Antibody variants against a cytochrome b5 heme-binding domain-containing protein

The target, a cytochrome b5 heme-binding domain-containing protein from Mesangiospermae: MDLTPQQLIQFNGSDPSKPIYVAINGRIYDVTAGKSFYGPGGAYAMFAGKDASRALAKMSKNEEDICPNLDGLSEKEMDVLNDWVKKFEAKYPVVGRVVS

The starting antibody Fv, numbered sequentially along each chain: VH: EVQLVQSGAEVKKPGESLKISCKGSGYSFTDYWIAWVRQMPGKGLEWMGMIYPWDSYTRYSPSFQGQVTISADKSITTAYLQWSSLKASDTAMYYCARIDPKHGQSLAYWGQGTLVTVSS VL: DIVMTQTPLSSPVTLGQPASISCRSSQSLEDLLLDTFLSWLQQRPGQPPRLLIYKASSRASGVPDRFSGSGAGTDFTLKISRVEAEDVGVYYCMQNLVEPITFGGGTKVEIK

Modelled complex:
Amino acid sequence: MDLTPQQLIQFNGSDPSKPIYVAINGRIYDVTAGKSFYGPGGAYAMFAGKDASRALAKMSKNEEDICPNLDGLSEKEMDVLNDWVKKFEAKYPVVGRVVS
Amino acid sequence: EVQLVQSGAEVKKPGESLKISCKGSGYSFTDYWIAWVRQMPGKGLEWMGMIYPWDSYTRYSPSFQGQVTISADKSITTAYLQWSSLKASDTAMYYCARIDPKHGQSLAYWGQGTLVTVSS
Amino acid sequence: DIVMTQTPLSSPVTLGQPASISCRSSQSLEDLLLDTFLSWLQQRPGQPPRLLIYKASSRASGVPDRFSGSGAGTDFTLKISRVEAEDVGVYYCMQNLVEPITFGGGTKVEIK
């Protein structure tokens, strides 16, 4: 399933009939099993329906870092992102890709 | 102020059904998970499961999956824990508690507890 | 499941003296955003549990500053700098990083 950023927003947990998605490094993960964290009111709710690549690489919850842009990231920050990708791959199904 | 008020103590016999309640007030009931926690006499705390009342999405501890049913009625801001057939080993104190993201996903608010006694 | 191991099981203390309670988790309770999902609960005799400390070191509202939490990763400590009579009870560590939510076995603090 290929989703634009605008389409991805529909999967932010606000509609209980829809799954919750988070995009990381171009892949879309179904995080519905982690709803207590990614759903409304959860500790990671800011990532739901969004591309969290830069935020996870920088270990940031800043809204301006919740985006796909990886420009200027250090090798350490890229290693952090890759560790997050491994964690998500082990825990959540991949359901698609983000497209422009 | 946030309050969780539980139903009163129960004395039951093995094989009987039971549904106990937890009424939330002072907050938006559908925005927070409600957990159920068991404390057997003289023992520690055990998480049984939790429900998100907005859509009744429910998670169970593997130890309690299939043993109890957790439900909610958002129109009366109430969560429930129920058994279809009680056992003597279900004798315990049962707490509801609200998971709170502002408190690191901890159990920040607790009901007063419901003592359930199951004996022949 | 993340196993939470508390020591000691019982901590008899003289009024006004410090108490220290240890909690060790079988896995790190830090996520990659460095948040720590470790809490401390107090249960006074005959009462429901009460949140004392969240995120390892943050005091909940209304909790006296004689209670402090510290630690990271897998090793955590709750300290009571000067034990008062009202501090009698059982203390539990708790994690909510990984389901199932799990608790330590409890530490009983009592006045000797």

Every structure here is a model, and every verdict on binding is a prediction computed from it, not a measurement.

1. Is binding lost with heavy-chain D31Y + light-chain L32I? Yes, predicted binding declines from that of the parent, the best design so far. CDR-H1 trades an acid for an aromatic ring, and a CDR-L1 side chain now branches closer to the backbone. Neither the starting design nor this variant docks reliably, so contacts cannot explain the decline.

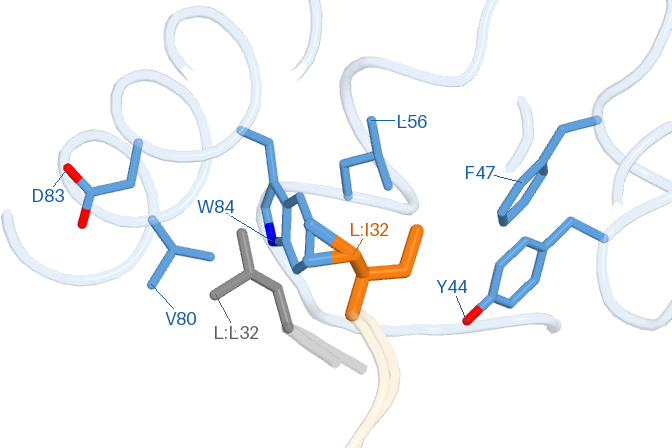
Light-chain L32I near target Y44, F47, L56 and W84, with the old side chain gray, the new one orange and target residues blue. Each close-up shows one of several predicted models, with close polar atoms joined by dashes; the text counts only contacts that most of the models share.

2. Does heavy-chain Y57W make the association with the target less stable? Yes, the modeled association becomes less stable. Tryptophan keeps this CDR-H2 position aromatic but adds bulk and drops the hydroxyl. Either change could matter, though there is no dependable placement to judge from.

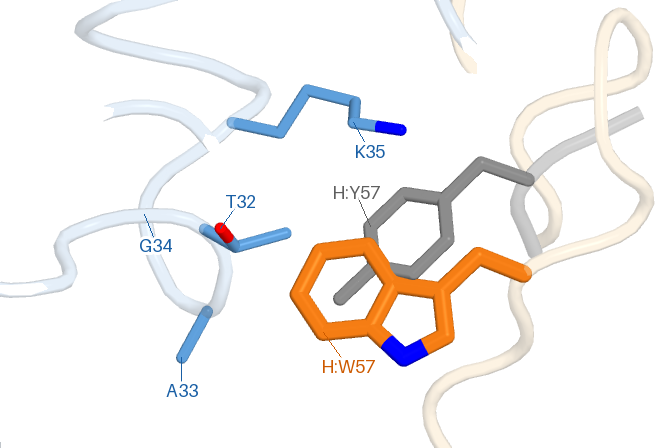
Heavy-chain Y57W beside target T32, A33, G34 and K35.

3. Would heavy-chain Y57Q be a gain or a loss for binding? A predicted loss. Glutamine can form hydrogen bonds but has no flat ring to pack with. The docking remains uncertain, yet this result and the previous one suggest that tyrosine's combination of ring and hydroxyl suits the position.

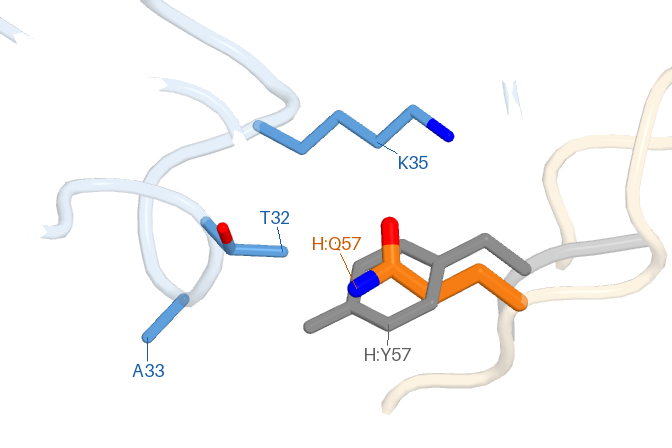
Heavy-chain Y57Q beside target T32, A33 and K35.

4. Is binding increased, decreased or unchanged by heavy-chain Y52D + light-chain L32G? Decreased, by prediction. CDR-H2 exchanges a ring for a negative charge, while CDR-L1 loses a side chain and gains flexibility. Both mutations remove nonpolar surface, but their effects cannot be separated, and the contacts are unresolved.

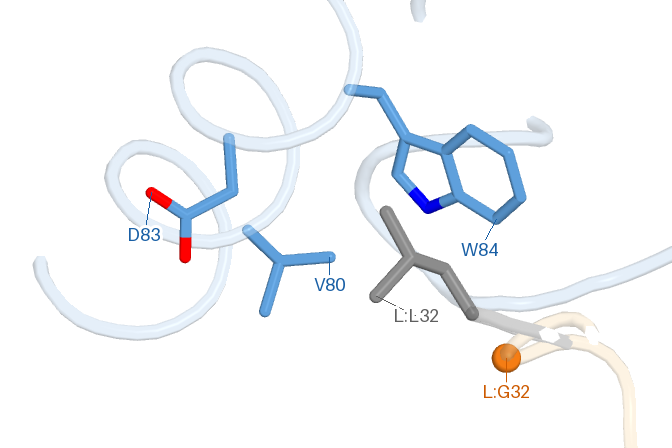
Light-chain L32G near target V80, D83 and W84.

5. Is binding lost with light-chain L97Y? Yes, computed binding declines. Tyrosine puts a larger, stiffer side chain into CDR-L3. It may be too bulky here, although neither model settles on the target well enough to show that.

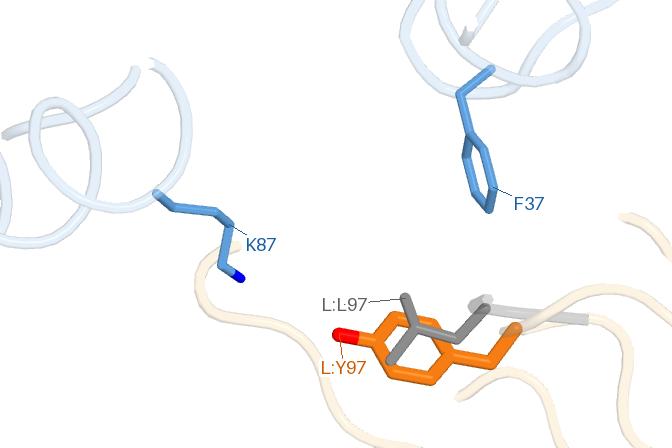
Light-chain L97Y with target F37 and K87.

6. Does heavy-chain Y57Q + light-chain D35Y make the association less stable? Yes, the complex is predicted to be less stable. The heavy-chain mutation is already unfavorable alone, and replacing a CDR-L1 acid with tyrosine does not rescue it. With no trustworthy contacts, the light-chain mutation's own effect stays unknown.

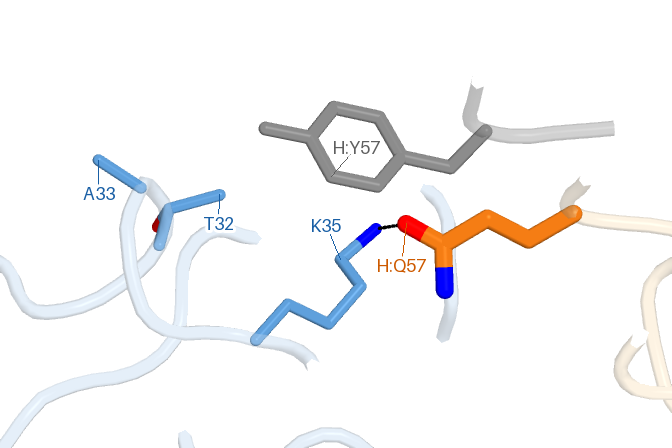
Heavy-chain Y57Q with target T32, A33 and K35.

7. Would heavy-chain Y52M be a gain or a loss? A predicted gain, and the antibody now takes up a credible position on the target. The CDR-H2 methionine only grazes target P40 and G41, so the benefit may come from a slimmer, flexible, uncharged side chain letting neighboring residues settle. This variant becomes the parent.

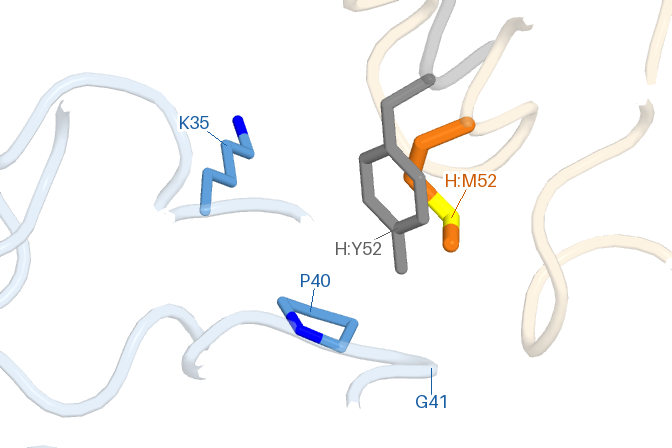
Heavy-chain Y52M near target K35, P40 and G41.

8. Does light-chain L34F leave binding increased, decreased or unchanged? About unchanged in the prediction. The CDR-L1 leucine rests against target M59, whereas phenylalanine also reaches target Y44, F47 and K61. This largely nonpolar patch appears to accept either side chain, but the wider contact brings no clear benefit, and the parent keeps leucine.

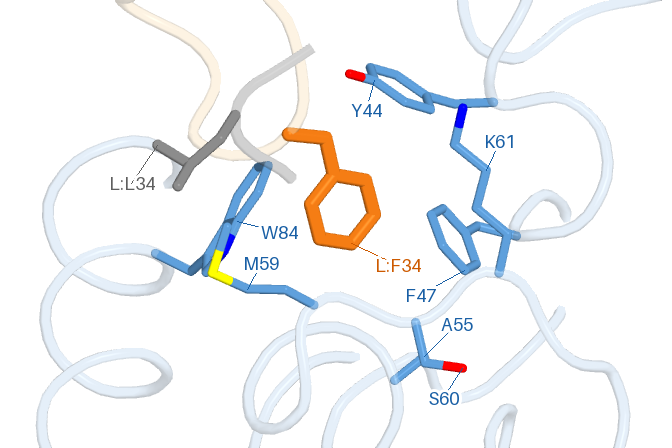
Light-chain L34F among target Y44, F47, M59, K61 and W84.

9. Is binding lost with light-chain L32D? Yes, predicted binding falls sharply. In the parent, this leucine nestles among target Y38, Y44, F47, L56, W84 and F88, with a backbone hydrogen bond to target Y44. With aspartate, the antibody no longer docks reliably. Burying a charge among aromatic and aliphatic side chains is probably too costly, since they cannot replace the water it gives up.

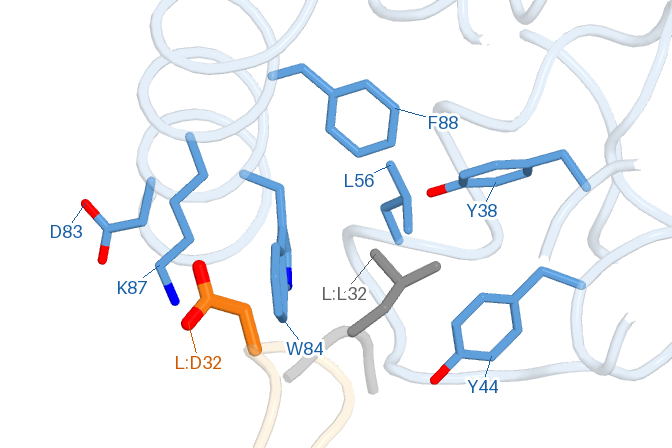
Light-chain L32D laid onto the parent's pose, near target Y38, Y44, L56, W84 and F88.

10. Does heavy-chain Q105L make the association less stable? Yes, far less stable in the model. This CDR-H3 glutamine hydrogen-bonds to the backbone of target S36 and A43 and lies against target F37 and A43. Leucine could offer packing but has no amide to make those bonds, which likely explains why the variant finds no settled position.

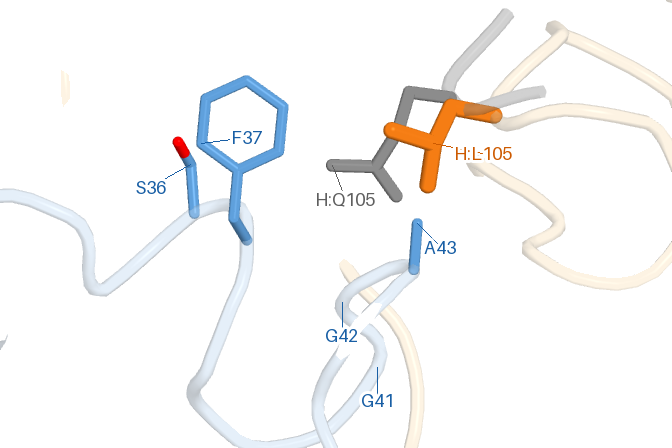
Heavy-chain Q105L beside target S36, F37, G41, G42 and A43.

11. Would heavy-chain W33Y be a gain or a loss? A large predicted loss. The CDR-H1 tryptophan presses against target K35 and S36, and with tyrosine the placement becomes uncertain. A single ring may cover this helical stretch less well than the broad face of tryptophan does.

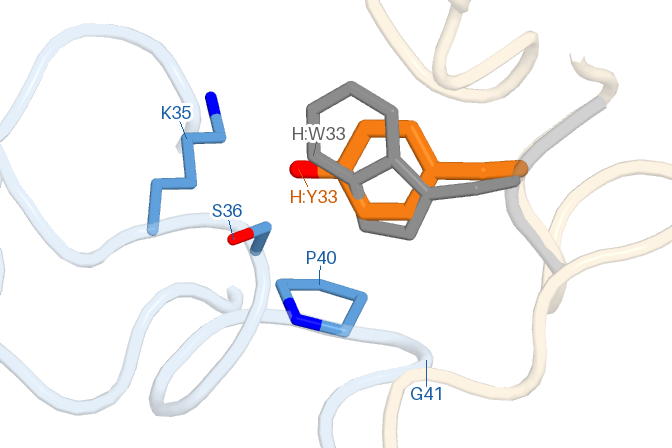
Heavy-chain W33Y laid onto the parent's pose, near target K35, S36, P40 and G41.

12. Is binding increased, decreased or unchanged by heavy-chain Y57R + light-chain L32F? Greatly decreased, by prediction. The parent's tyrosine touches target K35 and its leucine fills the hydrophobic patch around target Y44, F47 and W84, while the variant has no dependable docking. Arginine may repel the lysine, or phenylalanine may crowd the patch, but the pair does not reveal which matters.

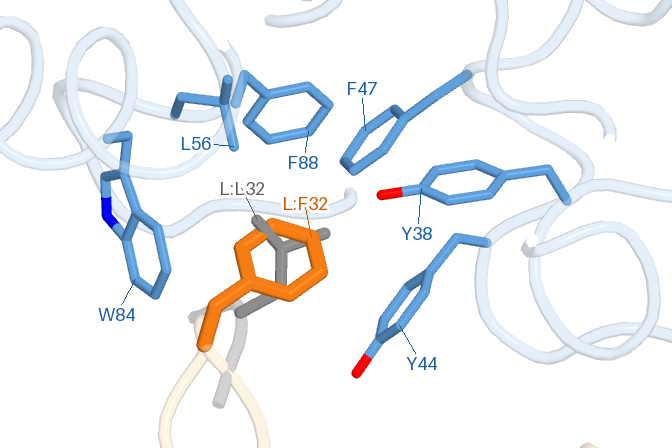
Light-chain L32F among target Y38, Y44, F47, L56, W84 and F88.

13. Is binding lost with heavy-chain W33L + L107I? Yes, computed binding drops steeply, and the complex becomes poorly defined. In the parent, heavy-chain W33 meets target K35 and S36, whereas heavy-chain L107 in CDR-H3 makes no lasting target contact. Losing tryptophan is a plausible cause, given variant 11, though an indirect effect of the isoleucine cannot be excluded.

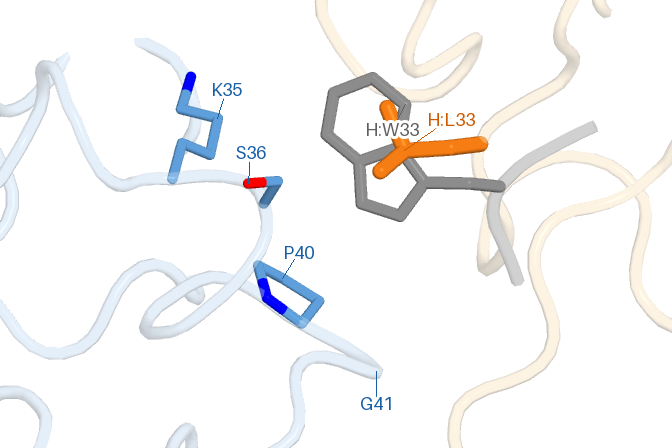
Heavy-chain W33L near target K35, S36, P40 and G41.

14. Does heavy-chain I99L + light-chain V98D make the association less stable? No, the predicted association becomes more stable. Neither original residue touches the target consistently. The new CDR-L3 aspartate forms a salt bridge with target K91, and the CDR-H3 leucine brushes target S36. Elsewhere, heavy-chain Y57 gains packing against target T32 and a hydrogen bond to its backbone, and heavy-chain R59 meets target A33. In exchange, heavy-chain P101 leaves target G42 and A43, and heavy-chain Q105 loses its bond to target A43. The charge pairing is an appealing explanation, but neither mutation is tested alone. Both carry forward into the new parent.

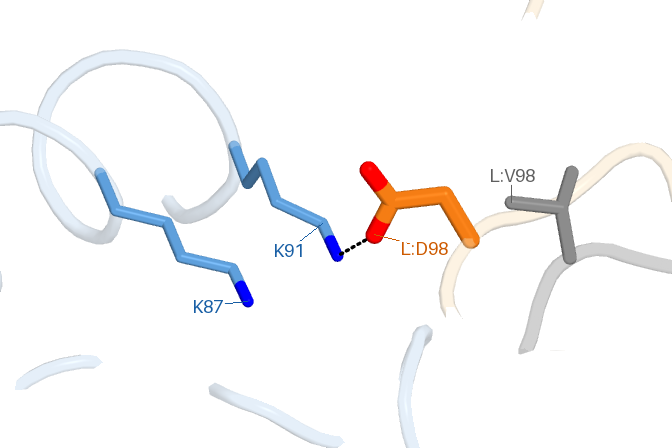
Light-chain V98D with target K87 and K91.

15. Would light-chain L97N be a gain or a loss? A large predicted gain. Leucine only skims target F37 and asparagine only skims target K91, so direct contacts explain little. Meanwhile, heavy-chain Q105 regains its hydrogen bond to the backbone of target A43, and light-chain L33 gains contact with target F37. Light-chain D31 gives up its packing and hydrogen bond with target Y44 for a backbone hydrogen bond to target K87, and light-chain L32 leaves target W84. A small polar residue may let neighboring CDR-L1 reseat in a way that leucine and tyrosine do not. This variant becomes the parent.

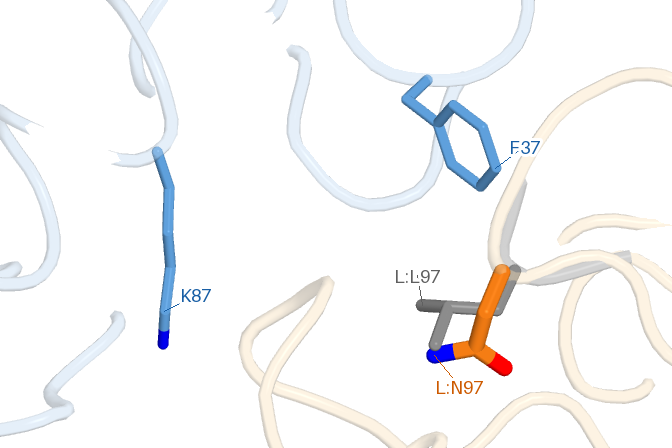
Light-chain L97N with target F37 and K87.

16. Does light-chain E30L leave binding increased, decreased or unchanged? Essentially unchanged, as modeled. The CDR-L1 glutamate has no persistent partner on the target, and leucine makes only glancing contact with target K87. The position seems too peripheral for charge or hydrophobicity to matter much, and the parent keeps glutamate.

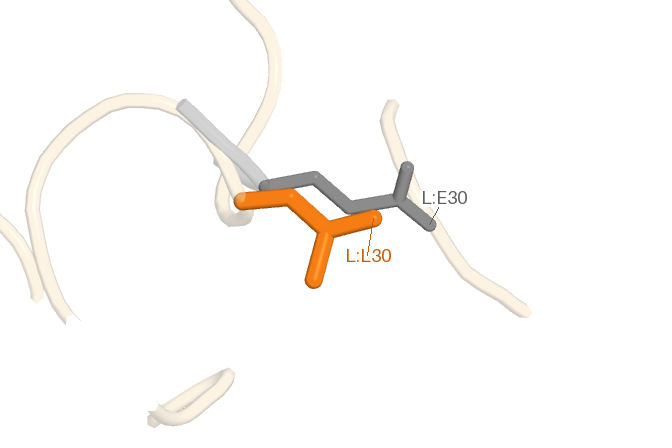
Light-chain E30L, with no target residue close enough to be drawn.

17. Is binding lost with heavy-chain Y57R? Yes, predicted binding declines severely. The parent's tyrosine lies against target T32 and K35 and hydrogen-bonds to the backbone of target T32. With arginine, no reliable placement remains. It removes the ring and puts a positive charge near a lysine. Since tryptophan and glutamine also fare worse in the starting design, the site probably favors tyrosine's particular shape and chemistry.

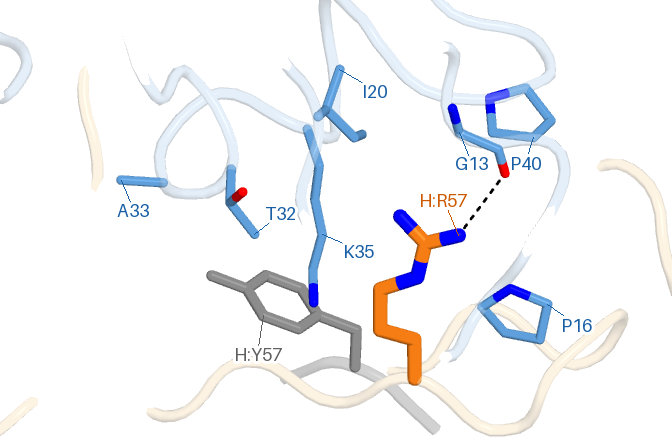
Heavy-chain Y57R near target P16, T32, A33 and K35.

The best design is variant 15, which carries heavy-chain Y52M + I99L and light-chain L97N + V98D. It is predicted to bind far better than the starting design, with moderate confidence in its modeled interface.

Its sequence: VH: EVQLVQSGAEVKKPGESLKISCKGSGYSFTDYWIAWVRQMPGKGLEWMGMIMPWDSYTRYSPSFQGQVTISADKSITTAYLQWSSLKASDTAMYYCARLDPKHGQSLAYWGQGTLVTVSS VL: DIVMTQTPLSSPVTLGQPASISCRSSQSLEDLLLDTFLSWLQQRPGQPPRLLIYKASSRASGVPDRFSGSGAGTDFTLKISRVEAEDVGVYYCMQNNDEPITFGGGTKVEIK

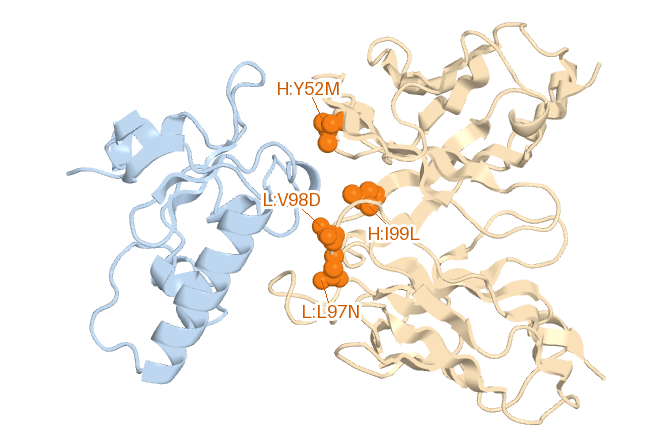
The whole final complex, with the target pale blue, the antibody pale orange and the side chains that differ from the start as orange spheres.

What does this target want from a binder? On the light chain, the predictions favor nonpolar CDR-L1 side chains against the patch formed by target Y44, F47, L56, M59 and W84. Light-chain L32 occupies much of it in an earlier parent, but in the final model light-chain L34 covers it, while light-chain L33 and F37 lie against target F37 and Y44. Acids pair with nearby lysines: light-chain D35 with target K61, and light-chain D98 with target K91.

On the heavy chain, the predictions favor broad W33 against target K35 and S36, the ring and hydroxyl of Y57 at target T32, and the amide of Q105 for the backbone of target S36 and A43. Heavy-chain D55 adds a modeled salt bridge to target K35, though no variant tests it. Positions with little direct contact matter too, with methionine preferred over tyrosine at heavy-chain 52 and asparagine over leucine at light-chain 97.

The predictions argue against replacing heavy-chain W33, Y57 or Q105, placing tyrosine at light-chain 97, or pointing an acid into the hydrophobic patch from light-chain 32.